Scientist: The target is the universal stress protein UspA from a Clostridiales bacterium: MGKSHNVLICVTRQRSCERLIRVGYERSKLSGGKPYVIHVAPIGENFLGNPKEGEALDYLFDISKQVGAEMTVLRSDEVVEVLSSFSEKHGIGIMVLGEPPKSQHKSNIIERLKRKLKDVEFIVVPA

The starting design is a 92-residue minibinder: MKKFSEKVEKNFRKLAVEILEFVDENFTDDFILEISFTPDGDFIISIEYKGNELSLSIKNADDYSWKKFEINDKLFKKIIKKMEKFIKKVKK

Co-folded model of the target and the binder:
């Protein structure tokens, strides 16, 4: 009950977090699933691009708590792998992501996720 | 919905930051750090490095059990010792 309806909200930058969480939370209300907020930062990079990582963690805790979402932060260079594993573990049926900048060239991560997670609906929120 | 006391939540957020800093200082590649907070009051911190895992969890099993849990300097030092042992084990 709720496995295929669970929503994973993948945040990358603090400026877009509230927009992405709003989209994902509203979708979780429609689907009846649980909302999850996740942030994956590569090794050597700051959470949310914020050099004050404690502030970034507090921010993520606060905004996730406000919508009743489980909050998870991961530090790993294997972004696609950890997102895929998390999705399988928590029965994610809907994944919300921000549209990458064009300078990120072809959104390789999103396409790799779509290939690994064929039963998941993807909602890519425009910039 | 069950809530941590404000003191317990604040102490766990401090612990998470200190563990993050410790991990970043001691690992440079090929690790996965996970920090999770659930709306039911569960906190999970795990480190995976080259097939080895250290997992530390603080579970709110019911309304009364989470009030017995307080994150303090003694618990923090115990956790850091476990992480130091983990690092020695995996880095050989």
């Amino acid at each position: 009950m709720g496995k295929s309806h669970n929503v994973l909200i993948c945040v990358t930058r603090q400026r877009s977090c509230e927009r992405l969480i709003r989209v994902g939370y509203e979708r979780s209300k429609l689907s009846g699933g649980k909302p999850y907020v996740i942030h994956v930062a590569p090794i050597g990079e700051n959470f949310l691009g914020n050099p004050k990582e404690g502030e970034a963690l507090d921010y993520l805790f606060d905004i996730s708590k406000q919508v009743g979402a489980e909050m998870t932060v991961l530090r790993s260079d294997e972004v696609v792998e950890v997102l895929s594993s998390f999705s399988e573990k928590h029965g994610i049926g809907i994944m919300v992501l921000g549209e990458p900048p064009k300078s990120q060239h072809k959104s390789n991560i999103i396409e790799r996720l779509k290939r690994k997670l064929k039963d998941v609906e993807f909602i890519v929120v425009p910039a | 919905m069950k809530k941590f006391s404000e003191k317990v939540e604040k102490n766990f957020r401090k612990l998470a930051v200190e563990i993050l800093e410790f991990v970043d200082e001691n690992f440079t590649d090929d690790f996965i750090l996970e920090i999770s907070f659930t709306p039911d009051g569960d906190f999970i911190i795990s480190i995976e490095y080259k097939g080895n895992e250290l997992s530390l969890s603080i579970k709110n099993a019911d309304d009364y059990s989470w009030k017995k849990f307080e994150i303090n300097d003694k618990l923090f030092k115990k956790i850091i010792k476990k992480m130091e042992k983990f690092i020695k084990k995996v880095k050989k």

How does it sit?

Colleague: These structures are models, and the binding effects are estimates that no experiment has tested. The binder's first strand pairs with a target strand, with binder Leu33, Ile35 and Phe37 making backbone hydrogen bonds to target Arg75, Val73 and Met71. Alongside, the binder's second helix meets target Phe47 and the target helix bearing Gly54 and Phe61.

Scientist: Does p.Ser36Thr + p.Leu75Asp strengthen binding?

Colleague: Yes, in the prediction, and it becomes the baseline. Binder Thr36 keeps serine's hydrogen bond to target Thr72 and now packs against target Glu70. Threonine's branched side chain suits strands, which may help. Binder position 75, in the third helix, has no lasting contact either way. Meanwhile, binder Arg13 trades target Phe61 and Asp62 for a hydrogen bond to the target's Gly54 backbone. Neither swap can take sole credit.

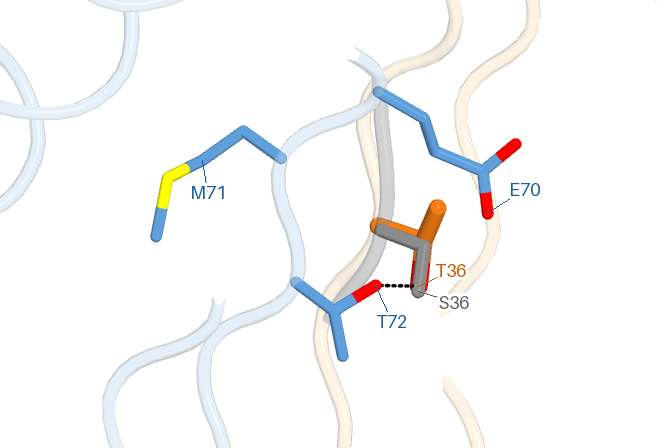
The p.Ser36Thr swap beside target Glu70, Met71 and Thr72, with the old side chain gray, the new one orange and target residues blue. Dashes in these pictures mark polar contacts in a single prediction; the description keeps to bonds found in a majority of the models.

Scientist: What affinity change is expected for p.Val17Ser + p.Phe37Trp + p.Tyr64Lys?

Colleague: A decrease. Binder Trp37 still meets target Phe61 but exchanges target Lys65 for Met71, and its larger ring may fit less well. Binder Ser17 only grazes the target, as valine did, and binder Lys64 loses tyrosine's faint contact with target Lys65.

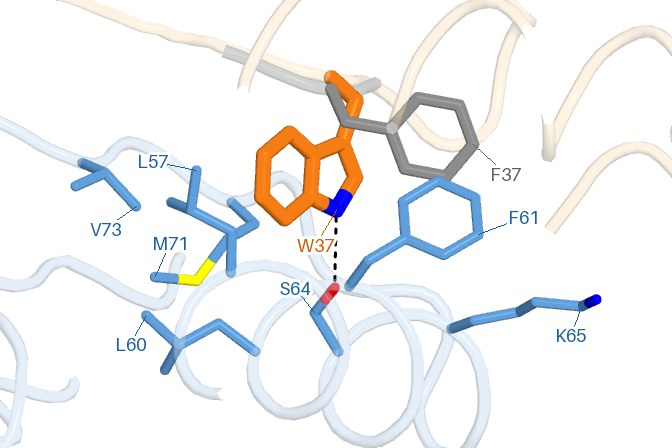
The p.Phe37Trp swap near target Phe61, Lys65 and Met71.

Scientist: Is p.Phe31Thr + p.Ile35Met worse than the baseline?

Colleague: Yes, far worse in the model. Binder Phe31 lies against target Ile43 and Arg75, whereas the small threonine merely brushes Arg75. Binder Met35 keeps the backbone bond but packs on target Val73 instead of Phe61. Lost ring packing and a floppier strand residue could both contribute.

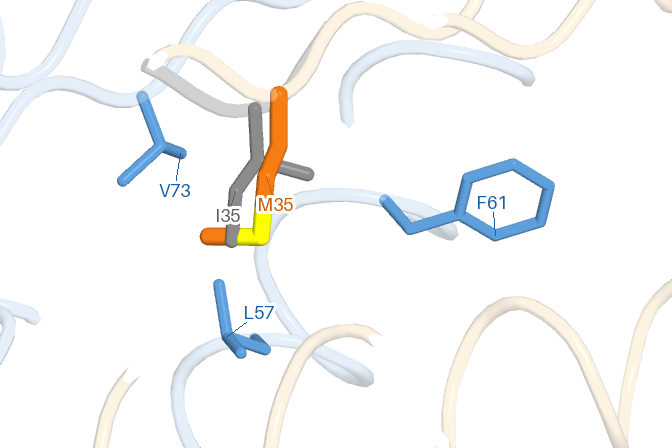
The p.Ile35Met swap near target Leu57, Phe61 and Val73.

Scientist: Does p.Arg13Lys + p.Phe37Tyr improve binding?

Colleague: No, predicted binding weakens. Binder Lys13 retains the salt bridge to target Asp58 but loses Gly54, perhaps because lysine lacks arginine's reach and broad hydrogen-bonding tip. Binder Tyr37 keeps target Phe61 and lets go of target Lys65.

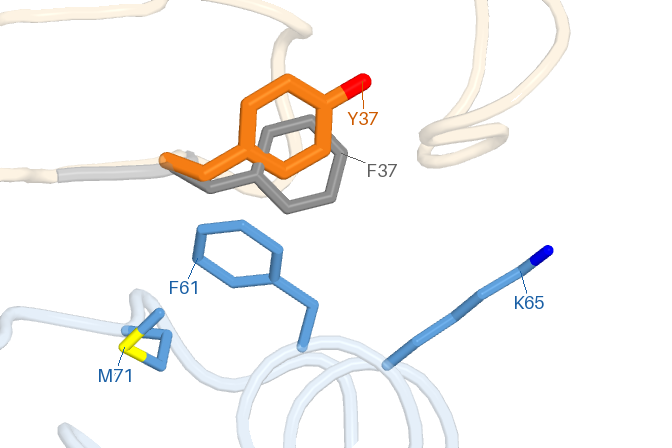
The p.Phe37Tyr swap near target Phe61, Lys65 and Met71.

Scientist: How should affinity change with p.Val17Ala + p.Asp24Asn + p.Phe31Val?

Colleague: It is predicted to fall. Neutral binder Asn24 escapes the like charge of target Glu53 and bonds to the target's Gly44 backbone, but gives up the salt bridge to target Arg75. Binder Val31 keeps target Ile43 yet loses Arg75, possibly for want of a ring. Binder Ala17 remains marginal.

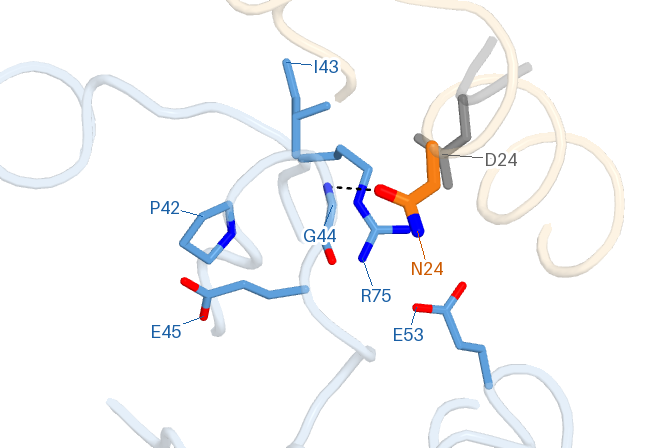
The p.Asp24Asn swap near target Gly44, Glu53 and Arg75.

Scientist: Does p.Leu33Trp + p.Ile35Tyr + p.Phe37Leu bind worse than the baseline?

Colleague: Yes, much worse by prediction. Binder Trp33 loses the backbone bond to target Arg75, and binder Tyr35 packs on target Leu57 instead of Phe61. Binder Leu37 keeps target Phe61 but not Lys65. The bulky new rings may pry the paired strands apart at one end.

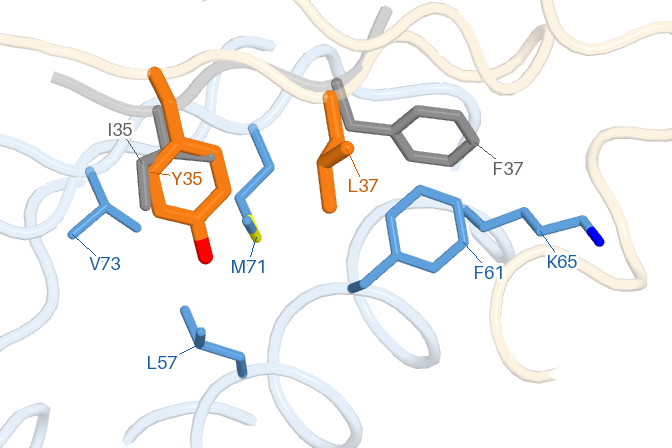
The p.Ile35Tyr and p.Phe37Leu swaps near target Leu57, Phe61, Met71 and Val73.

Scientist: Does p.Leu20Gln + p.Asp29Val + p.Lys67Arg tighten binding?

Colleague: No, it is predicted to be far weaker, with no reliable placement on the target. In the baseline, binder Leu20 rests on target Phe47, while binder loop residues Asp29 and Lys67 graze target Ile43 and meet target Asp58, respectively. Polar glutamine plausibly suits Phe47 poorly, but there are no trustworthy new contacts to confirm that.

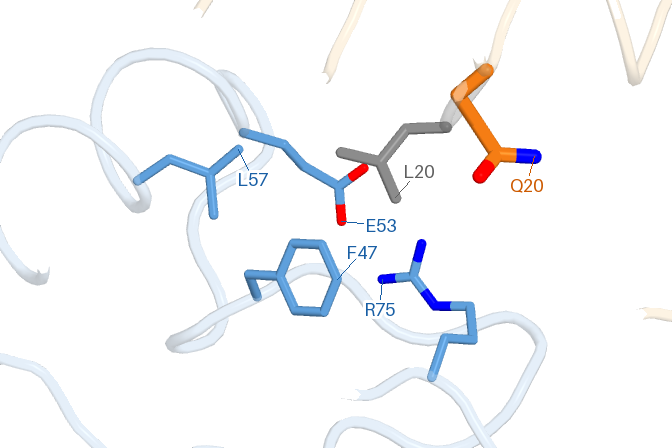
The p.Leu20Gln swap, overlaid on the earlier design's pose, near target Phe47, Glu53, Leu57 and Arg75.

Scientist: What is the expected affinity change for p.Phe12Tyr + p.Phe31Tyr + p.Phe37Ile?

Colleague: An increase, making this the new baseline. Binder Tyr31 preserves the ring packing on target Ile43 and Arg75. Binder Ile37 loses target Lys65 but keeps Phe61 and the backbone bond to Met71, and its branching may steady the strand. Binder position 12 stays out of contact. Binder Asp24 leaves both target Glu53 and Arg75, while binder Asp30 nears the like-charged target Asp77. These contacts don't clearly explain the gain.

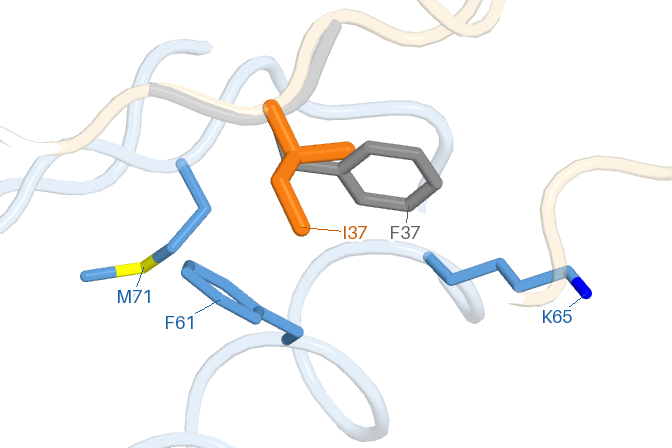
The p.Phe37Ile swap near target Phe61, Lys65 and Met71.

Scientist: Is p.Glu9Asp + p.Glu18Met a poorer binder?

Colleague: No, the predictions are comparable, so the baseline stays. Neither binder position, one in a loop and one in the second helix, holds a lasting target contact before or after.

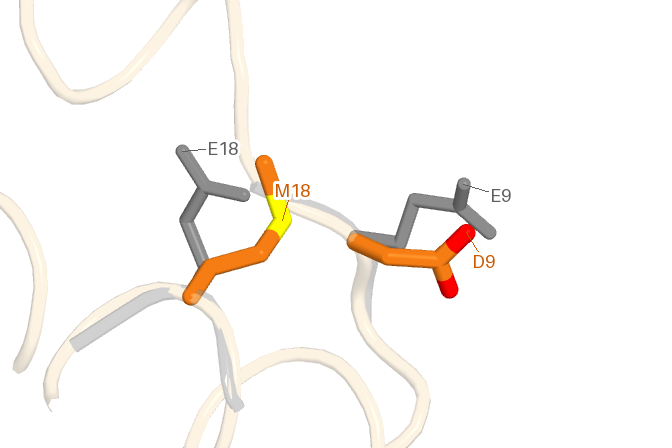
The p.Glu9Asp and p.Glu18Met swaps, with no target residue near enough to draw.

Scientist: Does p.Asp29Tyr + p.Thr38Tyr + p.Trp66His strengthen binding?

Colleague: No, modeled binding is far weaker, and no dependable pose emerges. In the baseline, binder Trp66 covers target Leu57, Asp58 and Phe61 and hydrogen-bonds to Asp58. Histidine offers much less surface for that job. Binder Thr38 packs on target Glu70, and binder Asp29 has no firm contact. Which swap does the damage is unresolved.

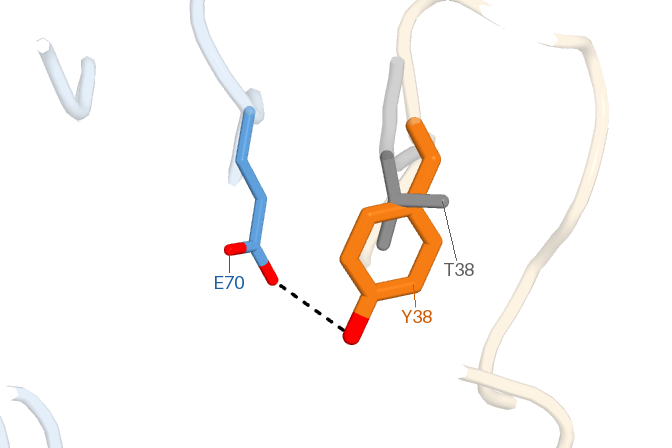
The p.Thr38Tyr swap beside target Glu70.

Scientist: What happens to predicted affinity with p.Arg13Lys + p.Leu20Phe + p.Ile32Phe?

Colleague: It drops sharply, and the binder shifts. Binder Lys13 loses target Gly54, though it forms salt bridges to target Asp58 and Asp62. Binder Phe20 reaches past target Phe47 to Val73, Leu74 and Arg75, and binder Phe32 moves from target Ser76 to Leu74. Binder Ile35 loses its packing on target Val73, so the rings may be displacing the strand.

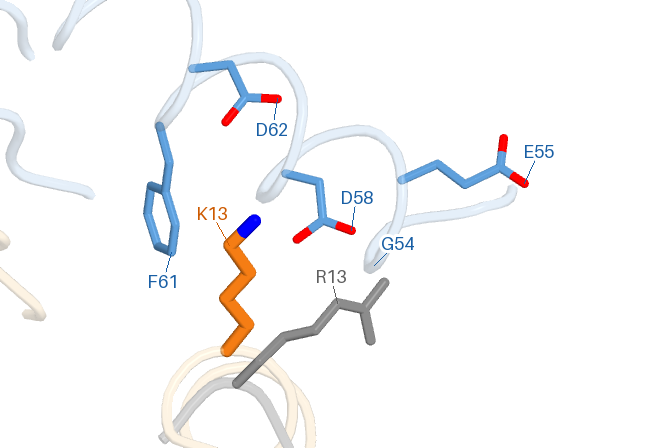
The p.Arg13Lys swap near target Gly54, Asp58, Phe61 and Asp62.

Scientist: Is p.Ile35Asn + p.Pro39Phe worse than the baseline?

Colleague: Yes, far worse in the prediction, which finds no convincing pose. Binder Ile35 packs on target Val73, and binder Pro39 sits against target Gly68, Ala69 and Glu70. Asparagine would put a polar group on a greasy patch, while phenylalanine would replace a compact, rigid loop residue. Either could hurt.

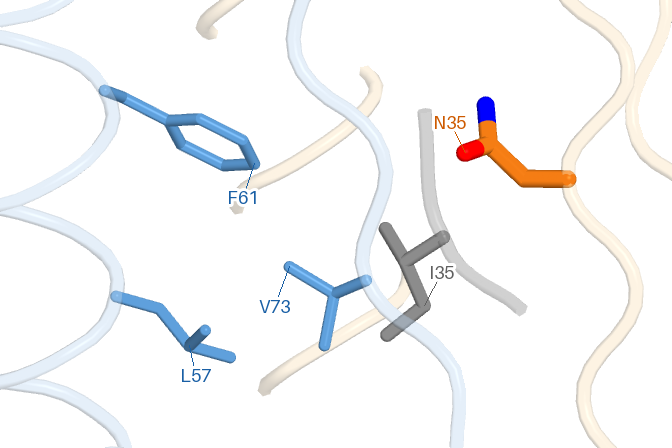
The p.Ile35Asn swap near target Leu57, Phe61 and Val73.

Scientist: Does p.Ser5Glu + p.Leu20Phe improve binding?

Colleague: No, computed binding is much weaker. Binder position 5, in the first helix, makes no lasting contact either way. Binder Phe20 adds target Val73 and Arg75 to Phe47, but binder Arg13 loses target Gly54 and binder Ile32 loses target Ser76. The ring may gain its contacts at the expense of the overall fit.

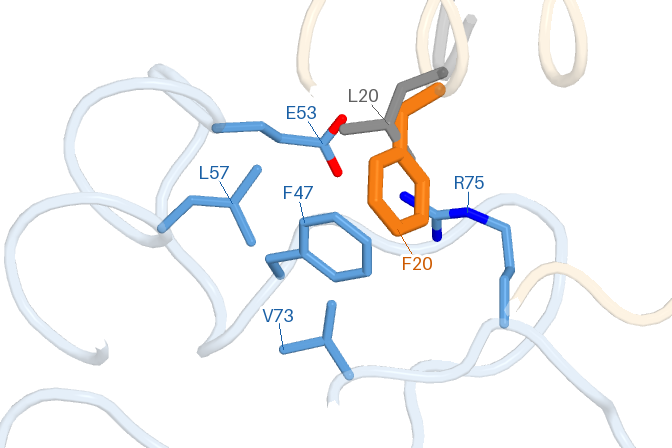
The p.Leu20Phe swap near target Phe47, Val73 and Arg75.

Scientist: What affinity change is expected for p.Arg13Lys + p.Ile35Val?

Colleague: A large decrease. Binder Lys13 again keeps target Asp58 and loses Gly54. Binder Val35 retains both backbone bonding and packing with target Val73, though being one carbon smaller, it may fill the space less well.

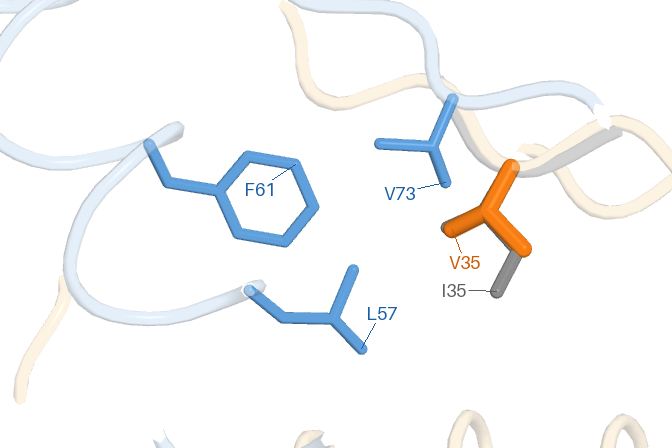
The p.Ile35Val swap near target Leu57, Phe61 and Val73.

Scientist: Does p.Phe22Tyr + p.Ile35Val bind worse than the baseline?

Colleague: Yes, far worse as modeled. Binder position 22, in the second helix, stays off the target, and binder Val35 keeps target Val73. Binder Arg13 nevertheless slips from target Gly54. Valine's recurrence casts suspicion on it, although its own contacts don't explain the loss.

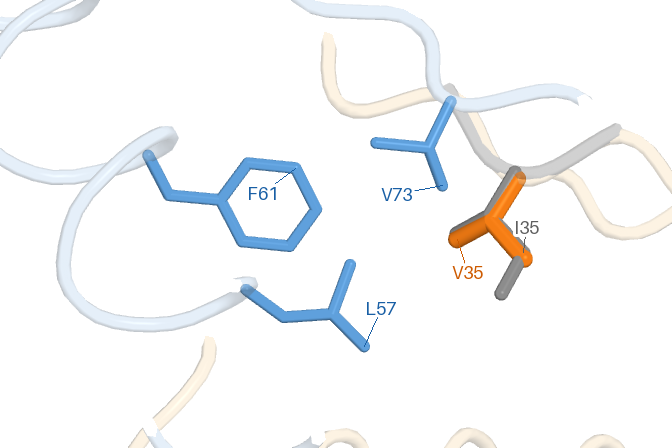
The p.Ile35Val swap beside target Leu57, Phe61 and Val73.

Scientist: Does p.Leu20Phe + p.Tyr31Phe tighten binding?

Colleague: No, it is predicted to weaken greatly. Binder Phe31 meets target Ile43 and Arg75 just as tyrosine does. Binder Phe20 again spreads onto the target strand, while binder Arg13 loses target Gly54 and binder Ile35 loses its packing on target Val73. Crowding at position 20 seems the likelier cause.

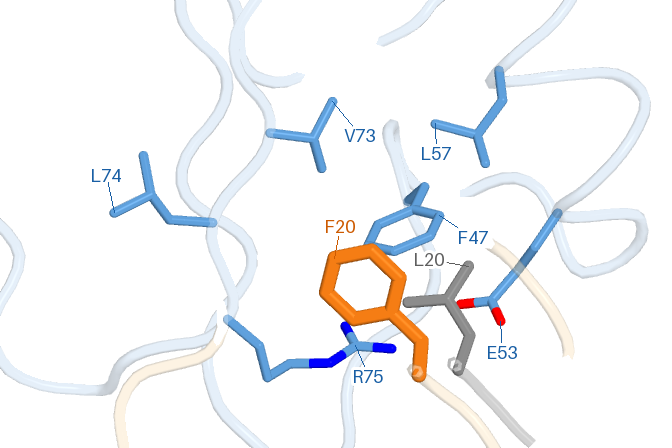
The p.Leu20Phe swap near target Phe47, Val73, Leu74 and Arg75.

Scientist: How should affinity change with p.Ala16Leu + p.Glu21Arg + p.Ile32Phe?

Colleague: The model gives a steep fall. On the second helix, binder Leu16 gains target Leu57 and binder position 21 stays out of contact. Binder Phe32 trades target Ser76 for Leu74. Binder Arg13 loses its bond to target Gly54 and binder Thr38 leaves target Glu70, suggesting that the added bulk unsettles the fit.

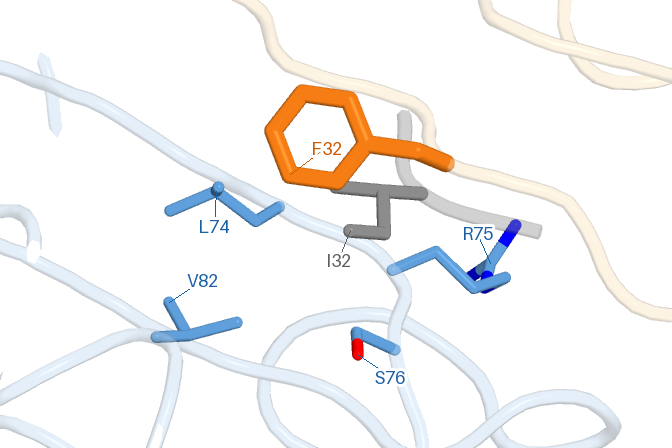
The p.Ile32Phe swap near target Leu74, Arg75, Ser76 and Val82.

Scientist: Which design is best overall?

Colleague: The one carrying p.Phe12Tyr + p.Phe31Tyr + p.Ser36Thr + p.Phe37Ile + p.Leu75Asp, which has a confidently modeled interface and far better predicted binding than the start: MKKFSEKVEKNYRKLAVEILEFVDENFTDDYILEITITPDGDFIISIEYKGNELSLSIKNADDYSWKKFEINDKDFKKIIKKMEKFIKKVKK

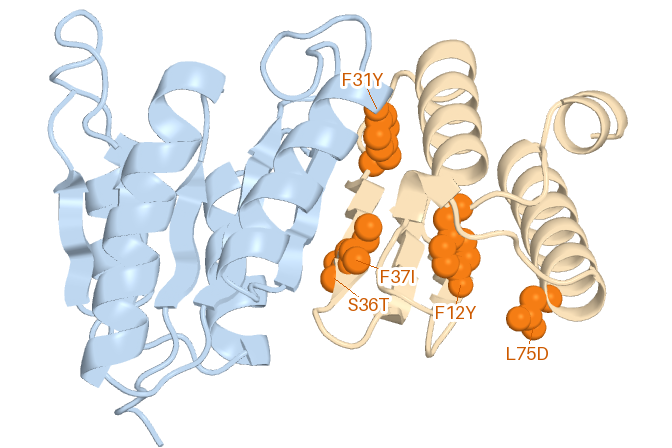
The final complex, with the target pale blue, the binder pale orange and side chains that differ from the start as orange spheres.

Scientist: So what does this target want from a binder?

Colleague: The predictions favor a strand paired with target Met71, Val73 and Arg75, carrying branched side chains: binder Ile32, Ile35, Thr36 and Ile37. Around it, they favor an aromatic ring at binder position 31 against target Ile43 and Arg75, binder Leu20 on target Phe47, binder Arg13 spanning target Gly54 and Asp58, and binder Trp66 over target Leu57, Asp58 and Phe61.

They disfavor lysine at binder position 13, phenylalanine at 20 or 32, small residues at 31, larger rings at 37 and every replacement tried for Ile35. Since the swaps always come in groups, each preference is an inference, but extra bulk that adds local contacts repeatedly accompanies a poorer predicted fit.